The target is a putative manganese-dependent inorganic pyrophosphatase from Ruegeria.

Target sequence: MRVSDYMTRTVVSLTRDTEILRALHLMHEHDISNAPVVDEEGTLIGILSDRDCIRGVIQGTYHSEFAGLVSDFMSGEVETVGPDDGLIEATRRLMDLPHRLYPVVAGGDLVGVISRRDIISALTEKWQWSS

Starting binder: MDYSISIREGDKRYVAEVDKDDMIYLYVSGKSDTETKPIEPSDKDARKNISKILKEFIKKVKR

The two are predicted to dock like this:
């Protein structure tokens, strides 16, 4: 079982200059709780959660200020997996991390994302076959 | 650009980029990029279907 067998290949990504309110709206529209952040070349530069967006919005509201940009709240140190990684090994590494979605990177290129839901689906299929 | 939806196949990245005015730009990023004209969404449902629009674009450019 490889990460590439279960990853989502259609990647929704934000840019660093996106306003945080718009990012929250986009994540809601696409029913995602985390999104990778990419530069103009499509290179992964960060990850943003809906929780990060909410934090930014609340801070802006309390101070009557501009709520901020994706770059102000994103995580710049992003844990990633490779498409050829074993799914079970990748899952063990990701279980202790706070995000629900992890970028899949090959040769510096963002090639997909894998979510906790993707992992659950894969494991559920395996258990059905083993019996 | 505010966000994108992309699919990578080999050395090519197929991209639908969306700007702050909800204009959609479809292109292929790779060794020789193909520029396409912006596609302005006609209604709000176009945003929810951007990945579908991208997949249709991919089919056309592969022909």
């Amino acid at each position: 079982m490889r990460v590439s067998d279960y990853m989502t290949r259609t990647v929704v990504s934000l840019t660093r200059d996106t306003e945080i309110l718009r990012a929250l709206h986009l994540m809601h529209e696409h029913d995602i709780s985390n999104a990778p952040v990419v530069d103009e070349e499509g290179t992964l530069i960060g990850i943003l959660s809906d929780r990060d967006c909410i934090r930014g919005v609340i801070q802006g509201t309390y101070h009557s200020e501009f709520a901020g940009l994706v770059s102000d709240f994103m995580s710049g140190e992003v844990e990633t997996v490779g498409p050829d990684d074993g799914l079970i090994e990748a899952t063990r590494r990701l279980m202790d991390l706070p995000h629900r979605l992890y970028p899949v990177v090959a040769g510096g290129d963002l090639v997909g994302v894998i979510s906790r839901r993707d992992i659950i689906s894969a494991l559920t299929e395996k258990w059905q076959w083993s019996s | 650009m505010d966000y994108s939806i992309s699919i990578r196949e080999g050395d090519k990245r197929y991209v639908a980029e969306v700007d702050k005015d909800d204009m959609i730009y479809l292109y292929v990023s790779g060794k020789s990029d193909t520029e396409t004209k912006p596609i302005e969404p006609s209604d709000k449902d176009a945003r929810k279907n951007i990945s579908k629009i991208l997949k249709e674009f991919i089919k056309k450019v592969k022909r």

All structures and shifts in binding described here come from computation, not experiment.

## Round 1: positions 1 and 2

The binder changes are M to A at position 1 and D to M at position 2. Both old residues hydrogen-bond through their backbones to target T15, and D2 also contacts target T18 and forms a salt bridge with target R22.

The modelled interface deteriorates sharply, with no reliable placement of the binder. Losing the charge opposite R22 may contribute. The starting design remains the parent.

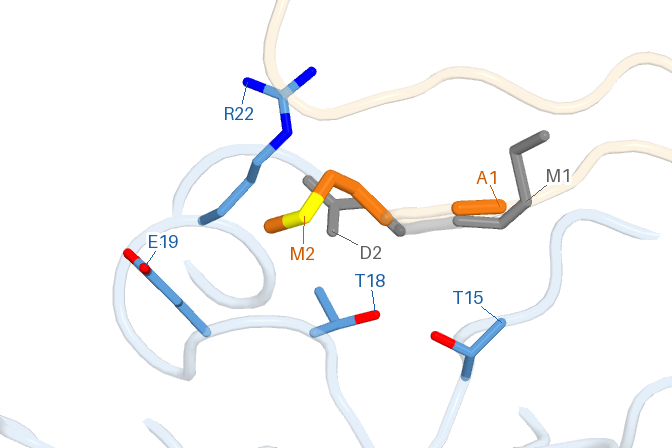
D to M at position 2 and M to A at position 1 near target T15, T18 and R22, with old side chains gray, new ones orange and target residues blue. Here and below, any dashes link polar atoms that lie close in one sampled model; a bond that most other predictions lack is treated as absent in the text.

## Round 2: positions 2, 13 and 18

Next come D to T at position 2, R to H at position 13 and V to Q at position 18. D2 pairs with target R22, which V18 only grazes, while R13 hydrogen-bonds to the backbone of target E41.

A large deterioration follows, leaving no trustworthy model of the complex. The missing D2 salt bridge is again a suspect, but the three effects cannot be separated.

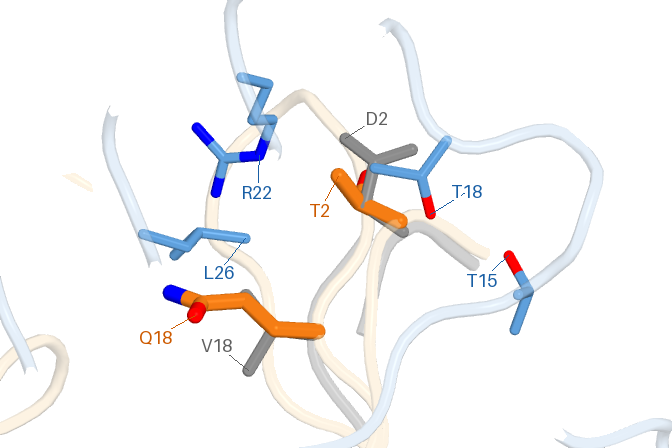
D to T at position 2 and V to Q at position 18, with target T18 and R22.

## Round 3: positions 3 and 5

This round tries Y to V at position 3 and I to T at position 5. On the binder's first strand, Y3 rests against target L14, L26 and H30, and I5 against target V12.

The modelled interface deteriorates severely, and no dependable binding arrangement emerges. The smaller side chains probably cover this largely nonpolar patch poorly.

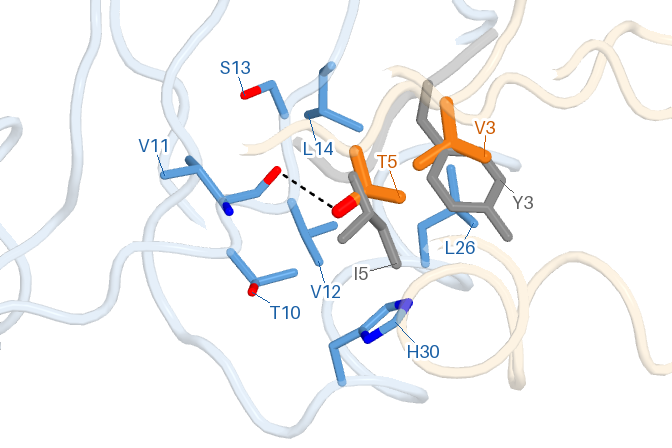
Y to V at position 3 and I to T at position 5, with target V12, L14, L26 and H30.

## Round 4: positions 3 and 51

Y to W at position 3 comes with S to E at position 51. Y3 contacts target L14, L26 and H30, while S51, in the binder's helix, just brushes target T10.

The modelled interface improves, making this the new parent. W3 keeps the tyrosine's partners and adds target V12, while E51 lies against T10 and hydrogen-bonds to it. A broader ring plausibly covers more hydrophobic surface, though either change could supply the gain.

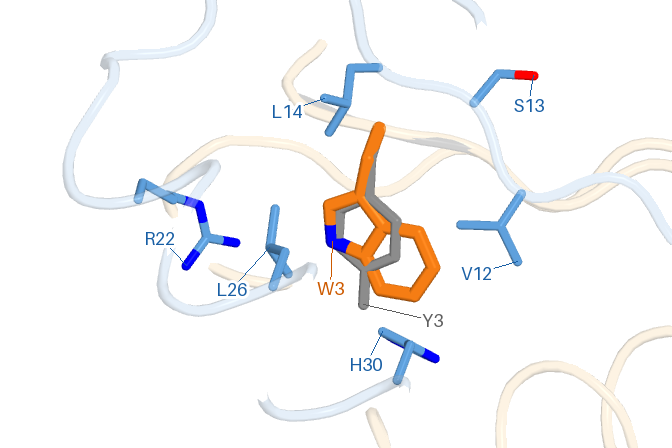
Y to W at position 3, with target V12, L14, L26 and H30.

## Round 5: positions 5 and 19

The changes are I to D at position 5 and D to S at position 19. I5 sits against target T10 and V12, and D19 has only marginal contact with target R22.

The result is a steep deterioration, with no credible docked model. Burying a carboxylate against valine would be costly, so position 5 is the likelier cause.

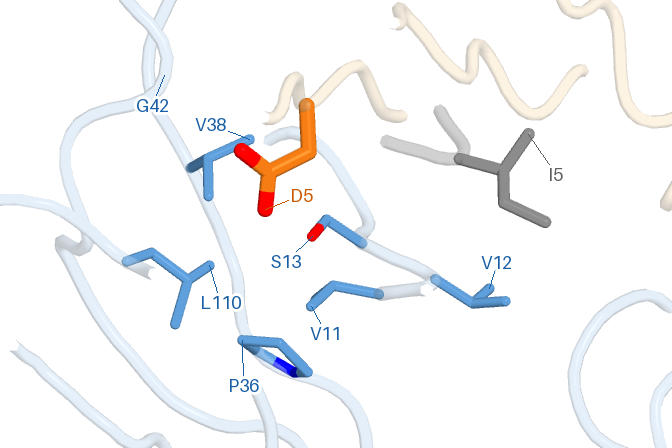
I to D at position 5, overlaid on the parent's pose near target V11, V12 and S13.

## Round 6: positions 6, 8 and 48

This variant combines S to T at position 6, R to Y at position 8 and K to R at position 48. S6 pairs backbone to backbone with target V11, R8 forms a salt bridge with target D109, and K48 has no consistent partner.

The modelled interface improves, and all three changes carry forward. T6 keeps the backbone bond and R48 stays unengaged. Y8 gains a backbone bond to target R9 and lies against target V11, L110 and V111. Longer strand pairing and nonpolar contact probably outweigh the lost salt bridge, along with the loss of E51's hydrogen bond and D2's packing against target T18.

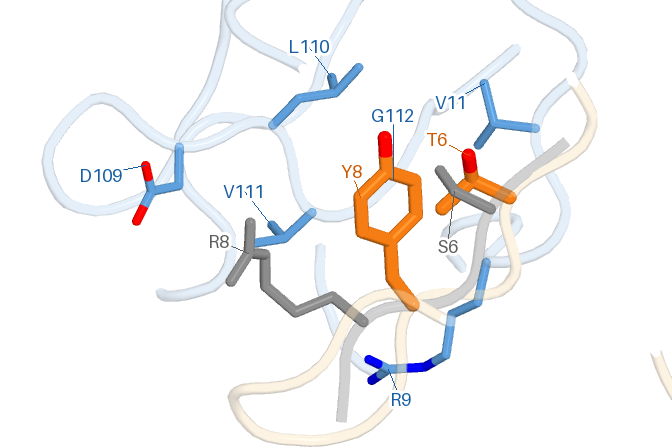
R to Y at position 8 and S to T at position 6, with target R9, V11, D109 and V111.

## Round 7: positions 13 and 47

Here the changes are R to T at position 13 and R to K at position 47. R13 bonds to the backbone of target E41, and R47 leans on target E29 and H30.

The modelled interface is essentially unchanged, so the parent stays. Neither replacement holds a lasting contact, suggesting that these arginine interactions contribute little.

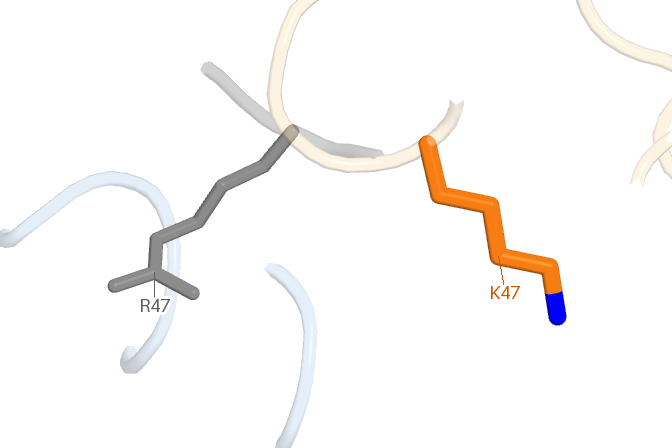
R to K at position 47, with the parent overlaid on the new pose.

## Round 8: positions 7 and 8

I to Q at position 7 accompanies Y to K at position 8. I7 touches target T10, while Y8 bonds to target R9 and covers target V11, L110 and V111.

The modelled interface deteriorates. Q7 hydrogen-bonds to T10, and K8 touches V111 and forms a salt bridge with target D109, but the R9 backbone bond disappears. Even with extra contacts from binder D2 and R47, polar pairing seems a poor trade for the nonpolar fit.

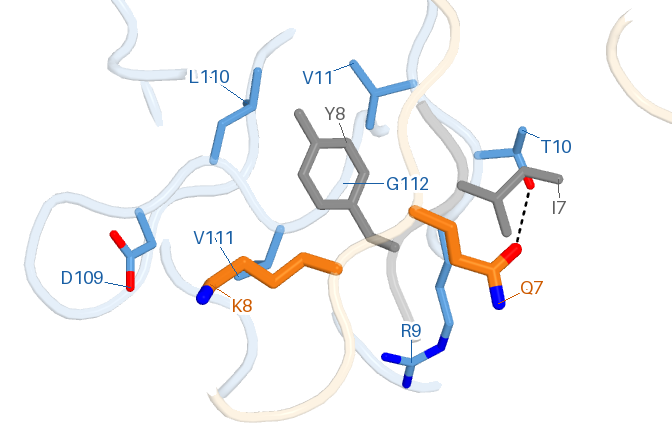
Y to K at position 8 and I to Q at position 7, with target T10, D109 and V111.

## Round 9: positions 2, 3 and 20

The binder takes D to E at position 2, W to T at position 3 and K to V at position 20. D2 engages target T18 and R22, W3 covers target V12, L26 and H30, and K20 bonds to the backbone of target D17.

The modelled interface deteriorates greatly, and the binder's placement becomes uncertain. As in round 3, removing the ring at position 3 is a plausible cause, though it is not tested alone.

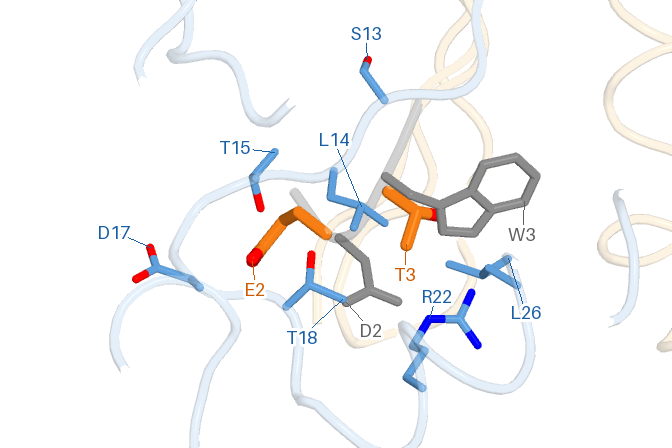
W to T at position 3 and D to E at position 2, with target L14, T18, R22 and L26.

## Round 10: positions 4, 7 and 27

This round tests S to D at position 4, I to V at position 7 and Y to W at position 27. S4 pairs with the backbone of target S13, I7 touches target T10, and Y27 has no regular target contact.

The modelled interface holds level, and the parent is retained. D4 and V7 preserve the old contacts, while W27 adds none. A main-chain bond probably explains the tolerance at position 4, and valine appears large enough for T10.

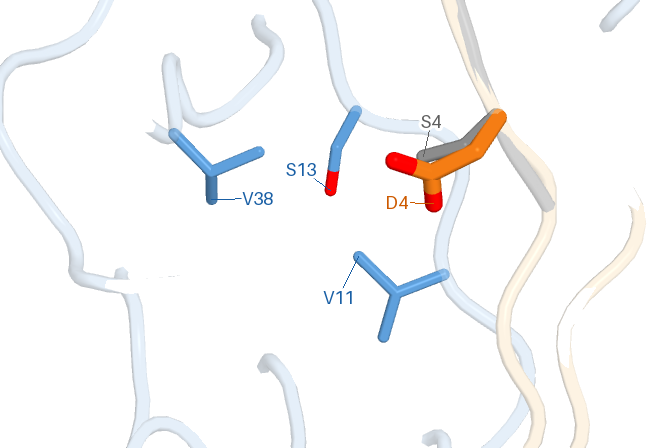
S to D at position 4, with target V11, S13 and V38.

## Round 11: positions 2, 13 and 17

The changes are D to P at position 2, R to A at position 13 and E to K at position 17. D2 engages target T18 and R22, R13 bonds to target E41, and E17 lacks a stable partner.

This combination makes the modelled interface deteriorate. P2 makes backbone hydrogen bonds to target T15 and T18 but cannot offer R22 a countercharge, which may explain the loss. A13 and K17 form no persistent contacts.

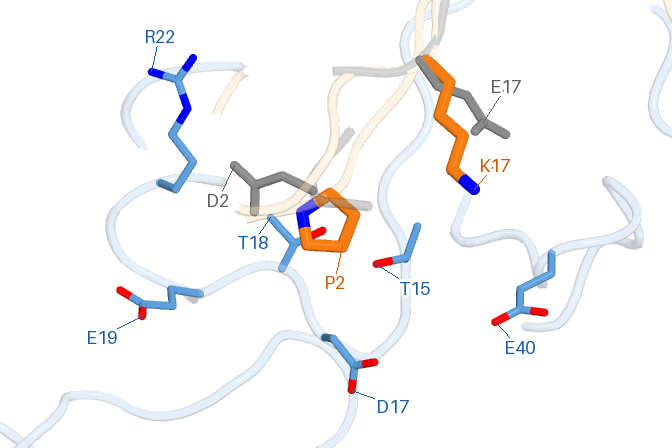
D to P at position 2 and E to K at position 17, with target T15, T18 and R22.

## Round 12: positions 2, 8 and 47

D to E at position 2 joins Y to Q at position 8 and R to Y at position 47. In the parent, D2 pairs with target R22, Y8 covers target V11, L110 and V111, and R47 meets target E29 and H30.

The modelled interface deteriorates markedly. Yet E2 keeps the salt bridge, Y47 still touches H30, and Q8 retains V111 and the backbone bond to target R9. Losing the ring at position 8 may matter, though the contacts do not fully explain so large a drop.

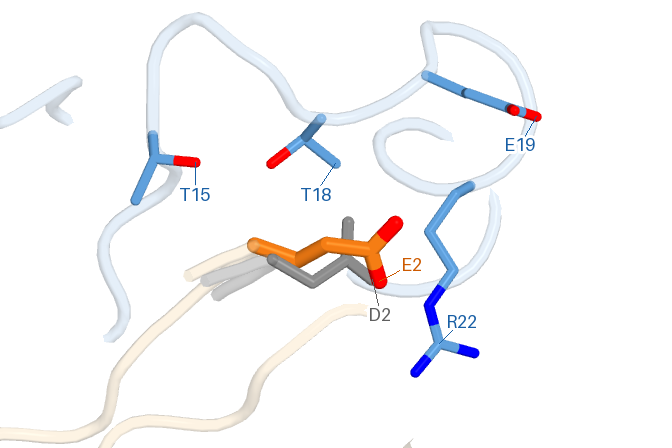
D to E at position 2, with target T15, T18 and R22.

## Round 13: positions 13 and 29

Next are R to L at position 13 and S to K at position 29. R13 bonds to the backbone of target E41, while S29, in a binder loop, has no settled contact.

The modelled interface improves, and this variant becomes the parent. L13 rests against target D109, and K29 takes over the E41 bond while forming a salt bridge with D109. Binder Y8 gains target M7 and gives up target V11 and L110. Lysine plausibly suits this acidic corner, with leucine supplying close contact, but neither is isolated.

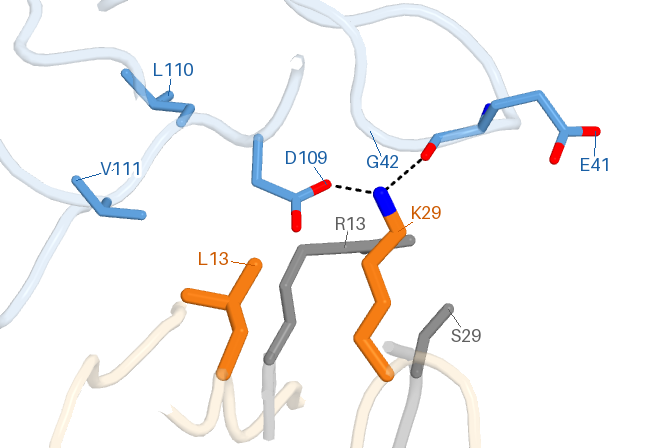
R to L at position 13 and S to K at position 29, with target E41 and D109.

## Round 14: positions 31 and 50

K to E at position 31 is paired with I to T at position 50. Neither old residue touches the target consistently.

There is no appreciable shift in the modelled interface, and the parent stands. The new residues also stay unengaged, which likely explains the tolerance, although some contacts elsewhere rearrange.

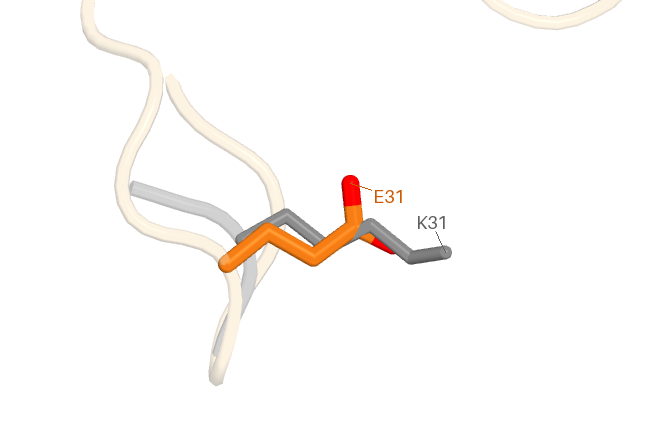
K to E at position 31, with no target residue near enough to show.

## Round 15: positions 4 and 47

This variant carries S to A at position 4 and R to Y at position 47. S4 pairs with target S13, while R47 has no sustained contact in this parent.

The modelled interface stays about the same, so neither change is kept. A4 preserves the backbone bond. Y47 hydrogen-bonds to target R22 and lies against it and target H25 and L26, and binder R48 pairs with target E29. Binder I5 loses target V12, however, which may offset those additions.

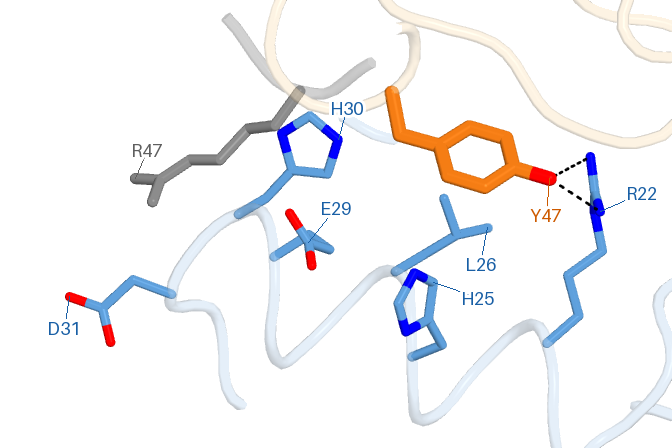
R to Y at position 47, with target R22, H25 and L26.

## Round 16: positions 8 and 29

Y to R at position 8 and K to S at position 29 restore two starting residues. Y8 contacts target M7, R9 and V111, and K29 links target E41 and D109.

The modelled interface deteriorates heavily. R8 keeps V111 and the backbone bond to R9, but loses the packing against M7 and R9, and S29 holds neither of lysine's partners. Weakening two neighbouring anchors together probably accounts for the size of the loss.

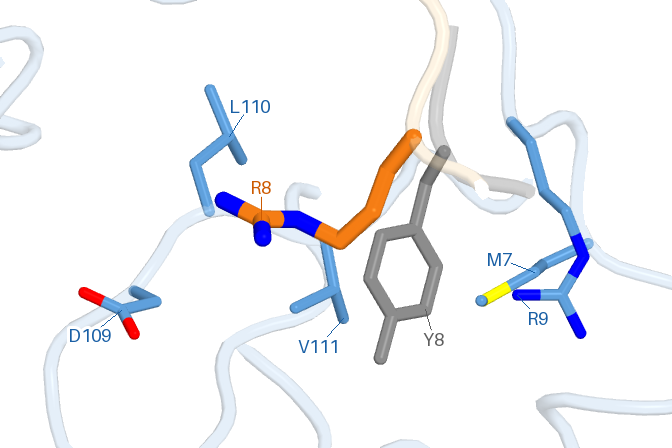
Y to R at position 8, with target M7, R9 and V111.

## Round 17: positions 4 and 43

S to A at position 4 returns, now with D to E at position 43. S4 bonds to target S13, and the loop residue D43 has no regular partner.

The modelled interface is much as before, and the parent is kept. A4 maintains the backbone bond and E43 finds no partner, suggesting again that the serine hydroxyl is dispensable.

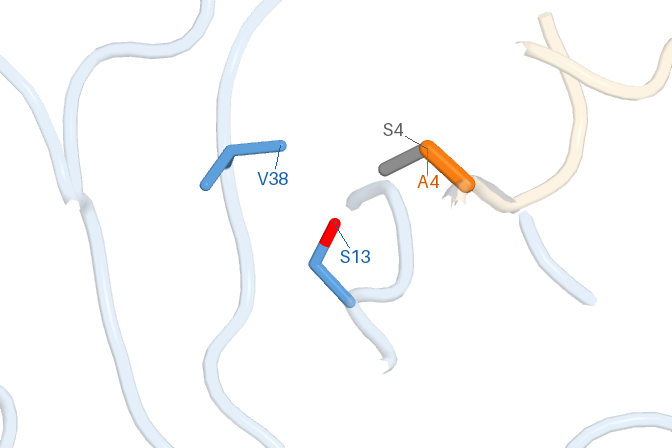
S to A at position 4, with target S13 and V38.

## Round 18: positions 22, 41 and 47

The changes are D to N at position 22, P to V at position 41 and R to Y at position 47. Binder D22 forms a salt bridge with target R22, while P41 and R47 make no lasting contact.

Overall the modelled interface holds steady, leaving the parent in place. N22 and Y47 both hydrogen-bond to target R22, binder R48 pairs with target E29, and V41 stays unengaged. The new contacts may compensate for the lost salt bridge.

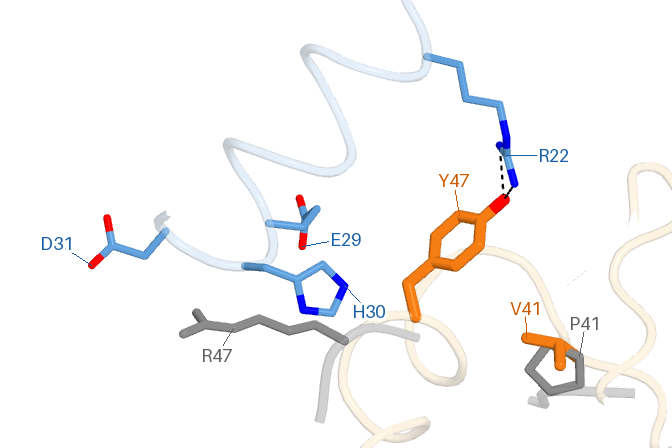
R to Y at position 47 and P to V at position 41, with target R22, E29 and H30.

## What the predictions favor

The best design comes from round 13 and also carries the changes from rounds 4 and 6. Its modelled interface is greatly improved over the start and is predicted with confidence.

Final binder: MDWSITIYEGDKLYVAEVDKDDMIYLYVKGKSDTETKPIEPSDKDARRNIEKILKEFIKKVKR

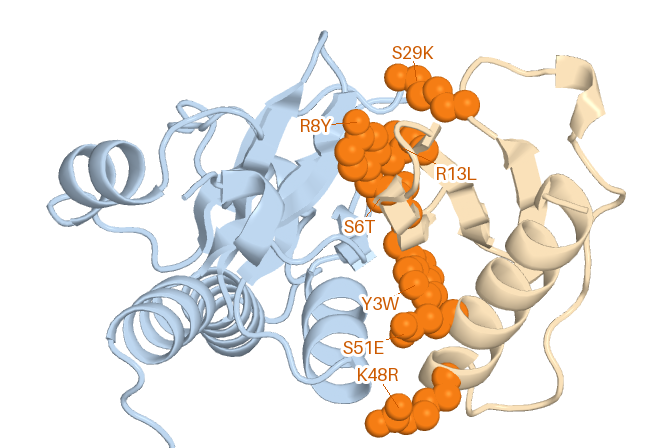
The final complex, with the target pale blue, the binder pale orange and side chains that differ from the start as orange spheres.

The predictions favor a binder strand whose positions 4, 6 and 8 pair with the backbone of target S13, V11 and R9. Since changes always come in groups, individual side-chain preferences are inferences. The clearest are two aromatics: W3 against target V12, L14, L26 and H30, and Y8 against target M7, R9 and V111. Between them, nonpolar residues suit target V12 and T10, with I at position 5 and I or V at position 7.

At the ends, the favored designs match the target's charges, placing D2 near target R22, and K29, alongside L13, near target E41 and D109. Binder positions 4 and 47 appear more forgiving, and extra contacts from position 47 bring no clear predicted gain. The changes to avoid, according to the predictions, are small residues at position 3, polar or charged ones at position 5, flexible polar side chains in place of Y8, and loss of the aspartate at position 2.